# Side-chain substitutions in an antibody against a glycosyl hydrolase-related protein

The target is a glycosyl hydrolase-related protein from Actinomycetes.

Target sequence: MAGGYAMNLPLLTVKGGAAAVPDPLVTTDGDAAVIEAIKLADDRSGDVIVRLYESLGGQAATVVRPAFPIASVVETDLLERPIAEVAHDGGGVPLRLRAFQIRTLRIRPCPGLRR

Starting antibody Fv, with its heavy chain (HC) and light chain (LC) each numbered sequentially: VH: EVQLVESGGGLVQPGGSLRLSCAASGFTFRFSEMNWVRQAPGKGLEWVGEIESETYNYTTHYAESVKGRFTISRDDSKNSLYLQMNSLKTEDTAVYYCARLLWTQNKYSDGKPRLYPWGQGTTVTVSS VL: DIVMTQTPLSLSVTPGQPASISCKSSQSLRLTEKFTLLNWVLQKPGQSPQRLIYEASNRASGVPDRFSGSGSGTDFTLKISRVEAEDVGVYYCMQLLSDPTFGQGTKLEIK

All structures, and all verdicts on whether a substitution strengthens, weakens or maintains binding, are computed rather than measured.

## Round 1: What does HC Y56W do in CDR-H2?

It ranks worse than the starting design, which stays as the template, the best design so far. HC Tyr56 hydrogen-bonds to the target's Glu75 and rests against its Gln101 and Arg103. Tryptophan is bulkier and lacks the hydroxyl, so it may fit this polar patch poorly, though the variant yields no reliable structure to check.

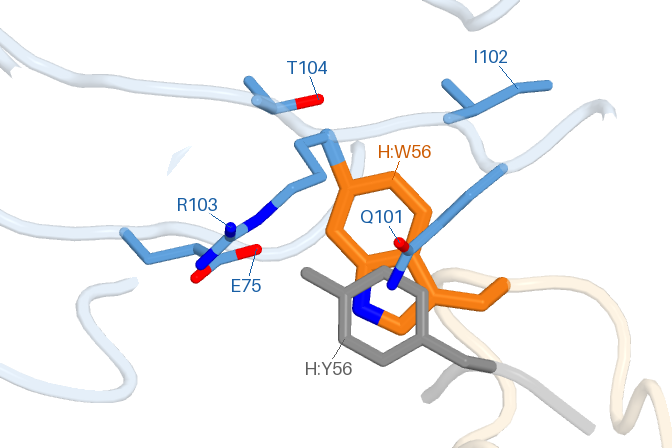
HC Y56W, with the old side chain in gray, the new one in orange and target residues, including Glu75, Gln101 and Arg103, in blue. Dashes in these pictures mark polar contacts in a single prediction; the text goes by what most predictions agree on, which may be fewer bonds.

## Round 2: How does LC L31Y fare in CDR-L1?

The variant ranks lower and is set aside. LC Leu31 lies against the target's Ala61 and Pro94, small nonpolar residues that suit an aliphatic partner. Where tyrosine would sit is uncertain, but its ring may be too large for the space.

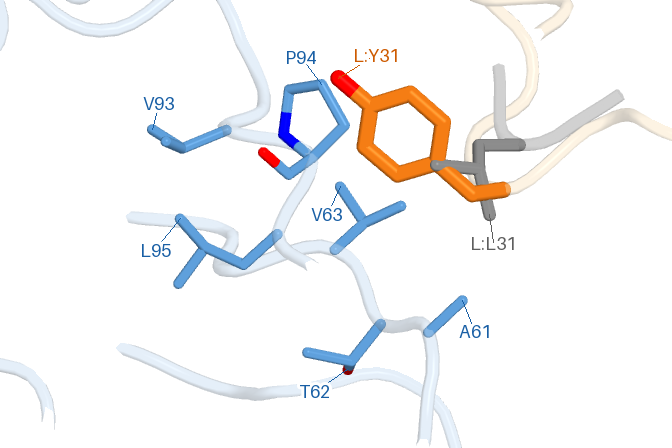
LC L31Y overlaid on the template's pose, near target Ala61, Val63 and Pro94.

## Round 3: What comes of HC K107R in CDR-H3?

Arginine ranks higher, and this variant becomes the template. HC Lys107 leans on the target's Glu85 and shares a backbone-to-backbone hydrogen bond with it. Arginine keeps that bond and the positive charge, although the packing drops away in this model. Elsewhere, HC Glu52 gains a hydrogen bond to the target's Gln101, so the benefit may be indirect.

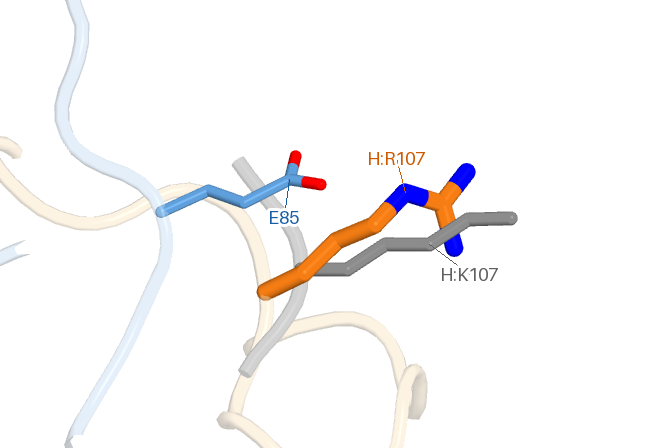
HC K107R beside target Glu85.

## Round 4: Where does HC E54I, in CDR-H2, rank?

It ranks far lower, so glutamate stays. HC Glu54 has no lasting contact with the target, and the variant cannot be placed reliably, leaving the drop unexplained by contacts. Trading a charge for a branched, hydrophobic side chain might disturb the loop that carries HC Tyr56.

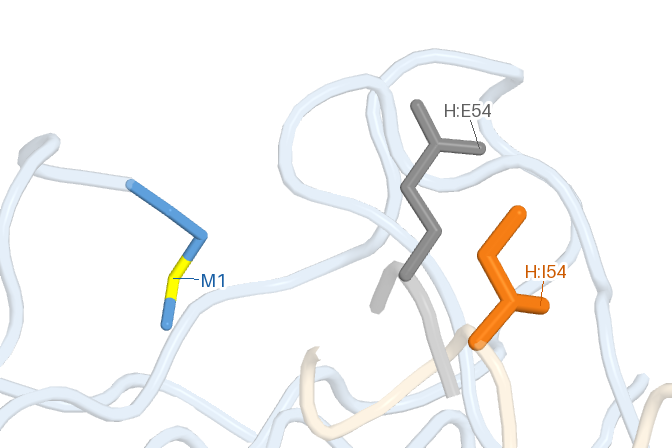
HC E54I with target Met1.

## Round 5: What happens with LC F35M in CDR-L1?

This substitution ranks far worse and is dropped. LC Phe35 nestles against the target's Ala87, His88, Asp89 and Pro94. The variant's binding geometry is unresolved, but a slim, flexible methionine probably cannot cover that surface as a flat ring does.

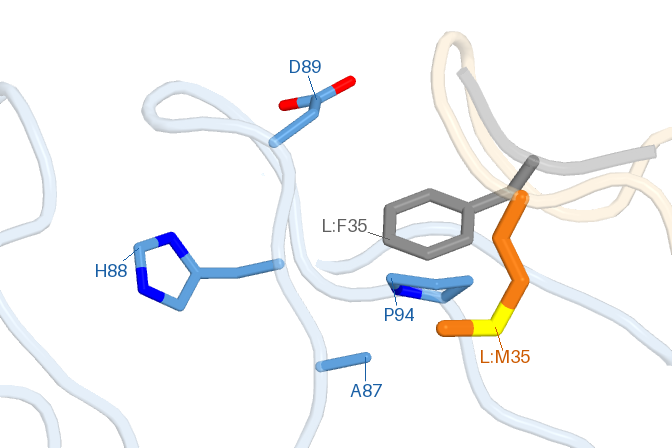
LC F35M superimposed on the template's pose, with target Ala87, His88, Asp89 and Pro94.

## Round 6: How does CDR-H3 respond to HC L102K?

With lysine the design ranks much lower, and the template is unchanged. HC Leu102 does not consistently touch the target, and no dependable model of the variant emerges, so contacts offer no explanation. The leucine may support the loop through hydrophobic packing that a charge would upset.

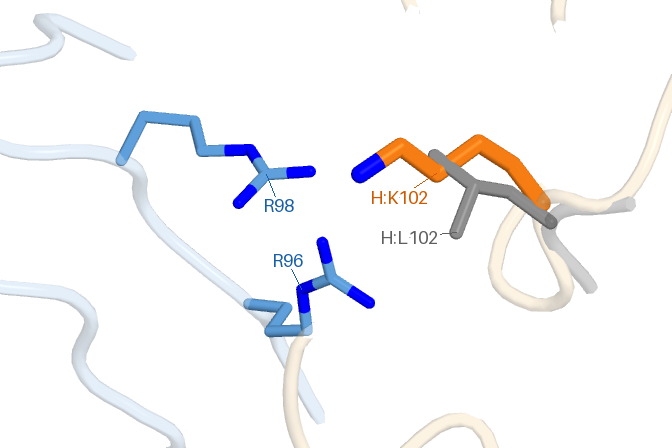
HC L102K with target Arg96 and Arg98.

## Round 7: What is the effect of HC Y108D in CDR-H3?

The design ranks better, and HC Asp108 joins Arg107 in the template. The tyrosine only grazes the target's Ile83 and Ala84, while aspartate makes no steady contact. Next door, HC Ser109 loses a hydrogen bond to the backbone of the target's Pro82. These changes do not explain the gain; a small, charged residue may simply suit the loop better.

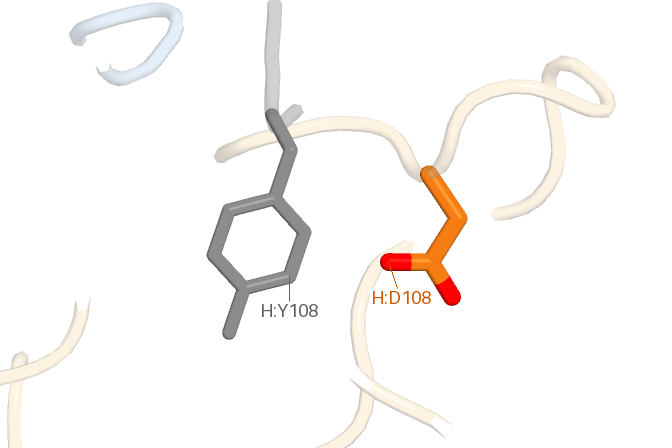
HC Y108D, with the previous binder laid onto the new pose and no target residue close enough to draw.

## Round 8: Does HC W103F in CDR-H3 shift the ranking?

Yes, it ranks far lower, and tryptophan is retained. HC Trp103 presses against the target's Pro94, and proline often pairs well with a broad aromatic face. The variant has no trustworthy structure, but the result suggests that phenylalanine's smaller ring is not enough.

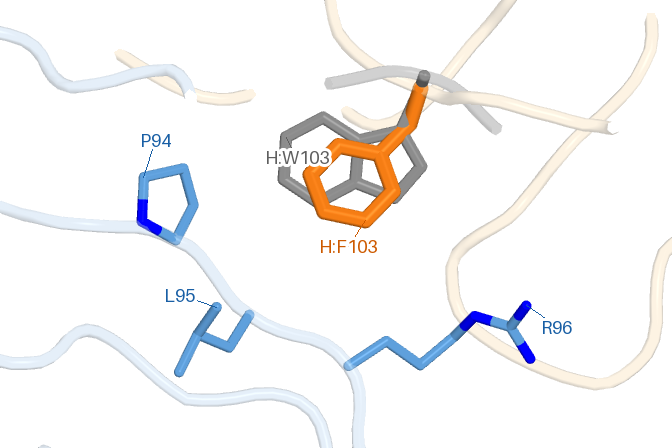
HC W103F near target Pro94, Leu95 and Arg96.

## Round 9: What about its neighbor, with HC T104G?

Glycine ranks much worse and is not kept. HC Thr104 only brushes the target's Val86 and Ala87, which seems too little to explain so large a fall. Glycine may loosen CDR-H3 right beside HC Trp103, although the variant's structure is too uncertain to show this.

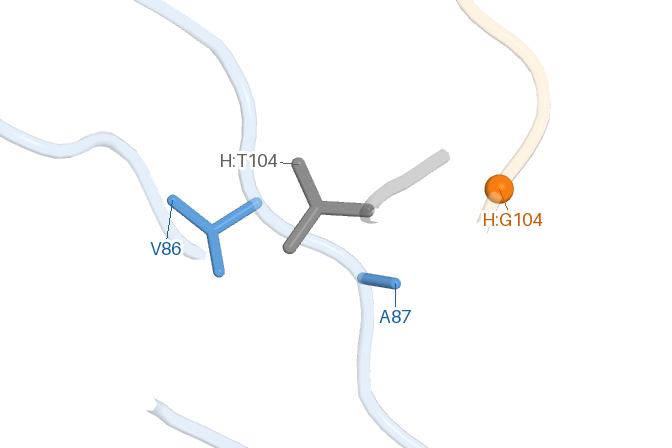
HC T104G placed on the template's pose, beside target Val86 and Ala87.

## Round 10: How does HC T55I in CDR-H2 compare?

It ranks far lower than the template, which keeps threonine. Both side chains sit against the target's Asp77 and Ile83, and the variant even adds packing between HC Glu50 and the target's Arg98. Contacts alone therefore do not account for the loss. One possibility is that the charged Asp77 prefers a small, hydroxyl-bearing neighbor to a larger hydrocarbon.

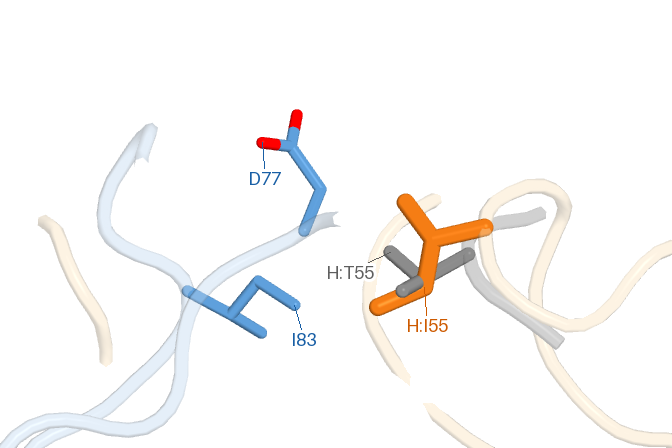
HC T55I with target Asp77 and Ile83.

## Round 11: What does the added hydroxyl of LC F35Y do?

The variant ranks far worse, so phenylalanine remains in CDR-L1. Its ring meets the target's Ala87, His88, Asp89 and Pro94, whereas tyrosine cannot be positioned with confidence. The hydroxyl may crowd the site or be buried without a partner. Taken with the methionine result, this suggests a close fit around a plain aromatic ring.

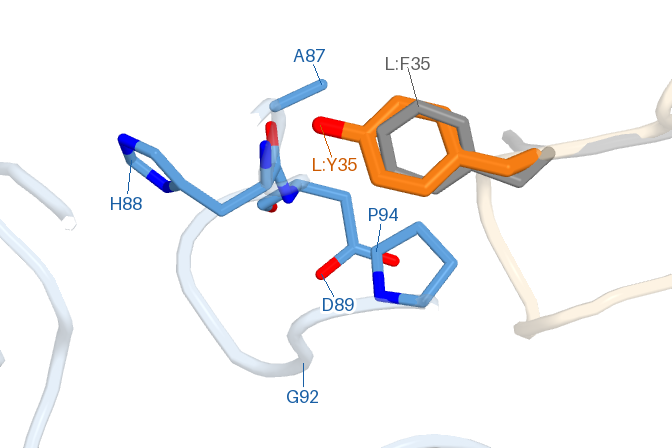
LC F35Y overlaid on the template's pose, among target Ala87, His88, Asp89, Gly92 and Pro94.

## Round 12: How does a small amide fare in HC Y56N?

Asparagine ranks much lower and is discarded. Although it can form hydrogen bonds, it is probably too short to reach the target's Glu75 as tyrosine does, and it has no ring to lay against Gln101 and Arg103. No reliable model is available to confirm this.

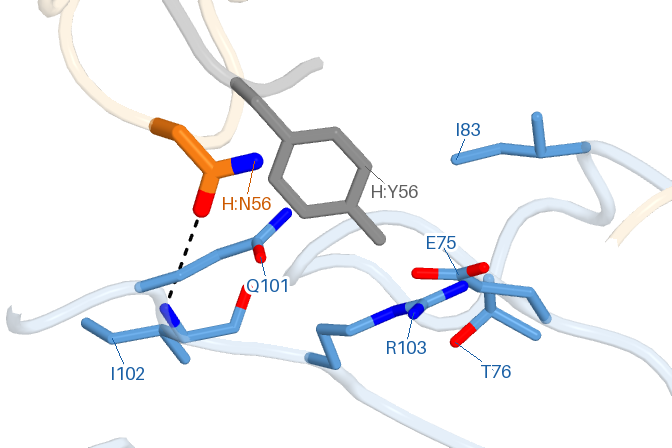
HC Y56N near target Glu75, Gln101 and Arg103.

## Round 13: And histidine at that position, HC Y56H?

This ranks worse, leaving tyrosine in place. HC His56 keeps a hydrogen bond to the target's Glu75 and the packing against its Gln101, and adds a hydrogen bond to that glutamine. It no longer rests on the target's Arg103, however. The new bond apparently does not make up for the reach and surface of tyrosine.

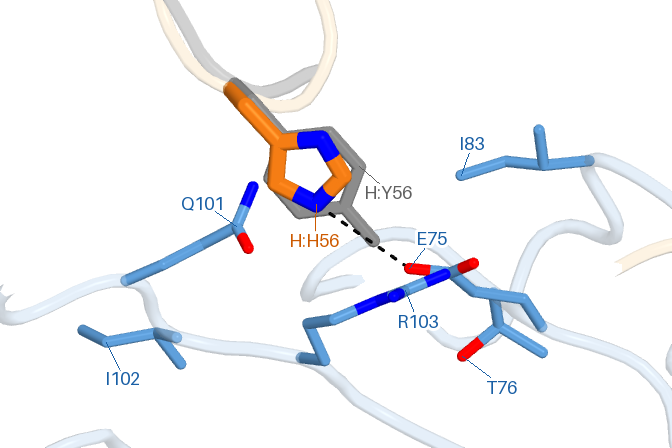
HC Y56H alongside target Glu75, Gln101 and Arg103.

## Round 14: What follows from HC R114L in CDR-H3?

Leucine ranks higher and is carried into the template. HC Arg114 has no stable contact with the target, and leucine only skims the target's Ala84. The larger changes lie elsewhere: HC Glu33 forms a salt bridge with the target's Arg96, and HC Asn106 settles against its Val86. Removing the long, charged side chain may let the binding loops seat differently.

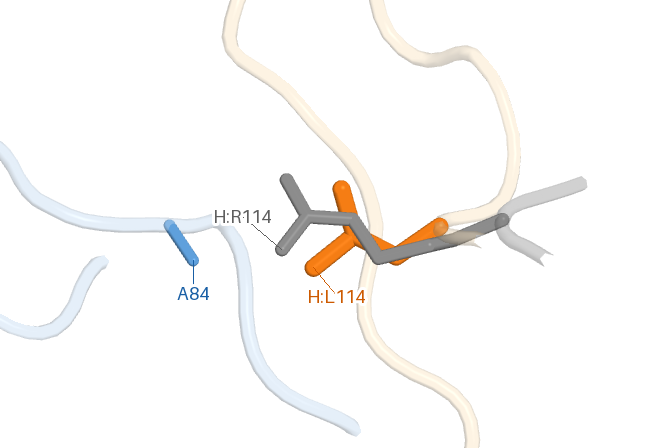
HC R114L beside target Ala84.

## Round 15: What does a negative charge do in HC Y56E?

The design ranks far worse, and the template stands. HC Glu56 touches and hydrogen-bonds to the target's Gln101, but gives up tyrosine's contact with Arg103. It also puts a carboxylate close to the target's Glu75, so a hydrogen bond probably gives way to repulsion.

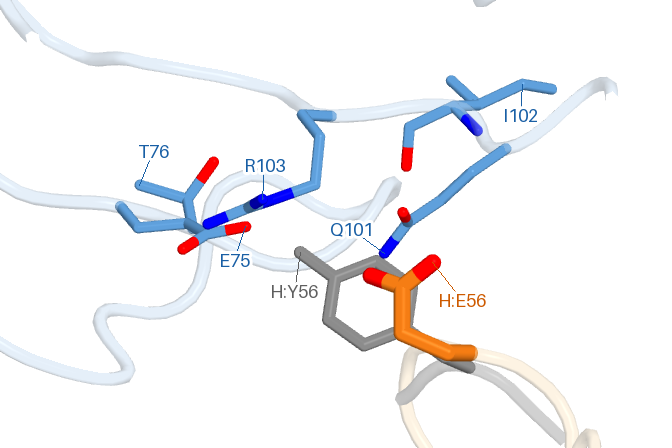
HC Y56E with target Glu75, Gln101 and Arg103.

## Round 16: Where does HC F31L in CDR-H1 land?

It ranks about the same, and the template keeps phenylalanine. HC Phe31 rests on the target's Ile83, which leucine scarcely reaches. Because the thinner contact has no clear cost, the ring seems to contribute little beyond what leucine provides.

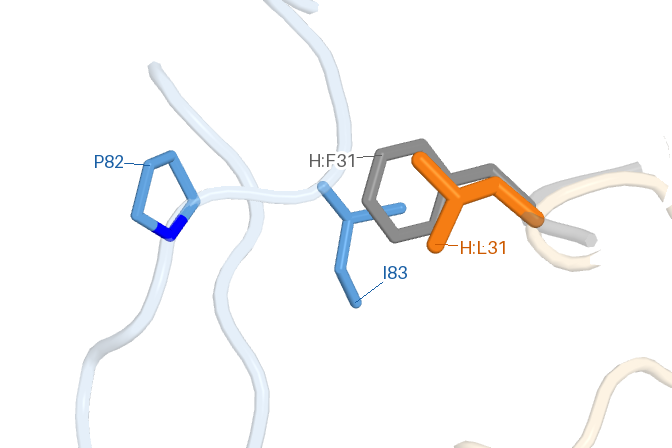
HC F31L near target Pro82 and Ile83.

## Round 17: How does LC L31T play out in CDR-L1?

Threonine ranks far lower, so leucine stays. In the template, LC Leu31 lies against the target's Ala61. The variant's placement is uncertain, but a shorter, more polar side chain probably covers that spot poorly. Since tyrosine also ranks lower, the position appears to favor a medium-sized nonpolar residue.

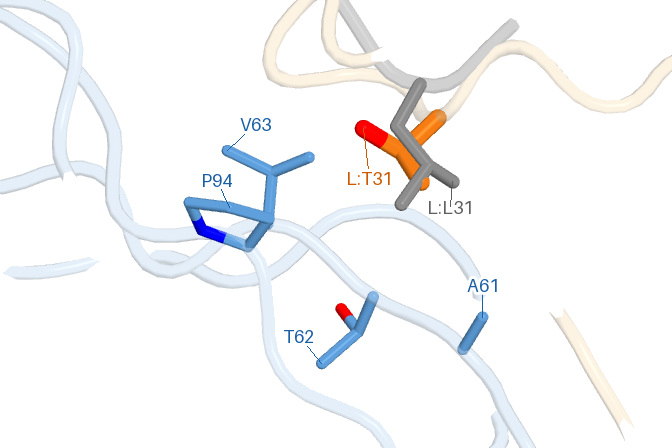
LC L31T superimposed on the template's pose, near target Ala61, Val63 and Pro94.

## What does this target want from a binder?

The best design carries HC K107R, Y108D and R114L. It ranks far better than the start, and its interface is predicted with confidence.

Final sequence: VH: EVQLVESGGGLVQPGGSLRLSCAASGFTFRFSEMNWVRQAPGKGLEWVGEIESETYNYTTHYAESVKGRFTISRDDSKNSLYLQMNSLKTEDTAVYYCARLLWTQNRDSDGKPLLYPWGQGTTVTVSS VL: DIVMTQTPLSLSVTPGQPASISCKSSQSLRLTEKFTLLNWVLQKPGQSPQRLIYEASNRASGVPDRFSGSGSGTDFTLKISRVEAEDVGVYYCMQLLSDPTFGQGTKLEIK

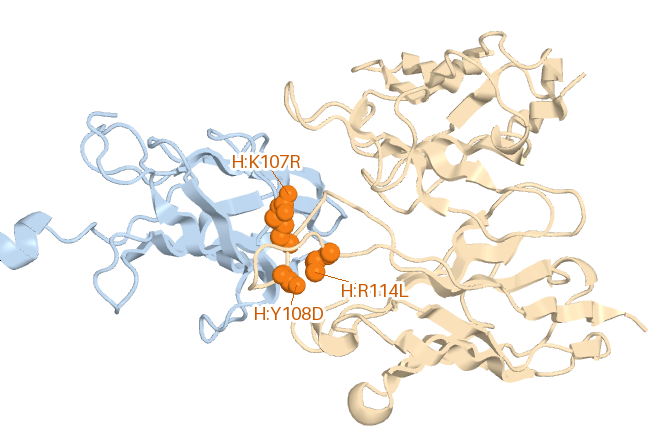
The final complex, with the target in pale blue, the binder in pale orange and the side chains changed by HC K107R, Y108D and R114L as orange spheres.

The predictions favor specific aromatic side chains at the main packing sites. HC Tyr56 offers a hydroxyl to the target's Glu75 and a ring to its Gln101 and Arg103. HC Trp103 spreads over the target's strand from Pro94 to Arg96, while LC Phe35 covers Pro94 and the loop from Ala87 to Asp89. Among the smaller residues, nonpolar LC Leu31 suits the target's Ala61, and polar HC Thr55 suits the spot beside its Asp77. HC position 31 accepts either phenylalanine or leucine.

In the final model, acidic side chains meet the target's arginines: HC Glu33 pairs with Arg96, and HC Glu50 and LC Asp99 pair with Arg98, although no round tests these directly. The favored substitutions all lie in CDR-H3, where HC Arg107 keeps a backbone bond to the target's Glu85, and HC Asp108 and Leu114 may act through the shape of the loop.

The predictions argue against resizing the key rings, placing an acid beside the target's Glu75, or swapping HC Thr55 for a larger hydrophobic residue. They also favor keeping HC Glu54, Leu102 and Thr104, which show that a residue with little or no target contact can still matter greatly to predicted binding.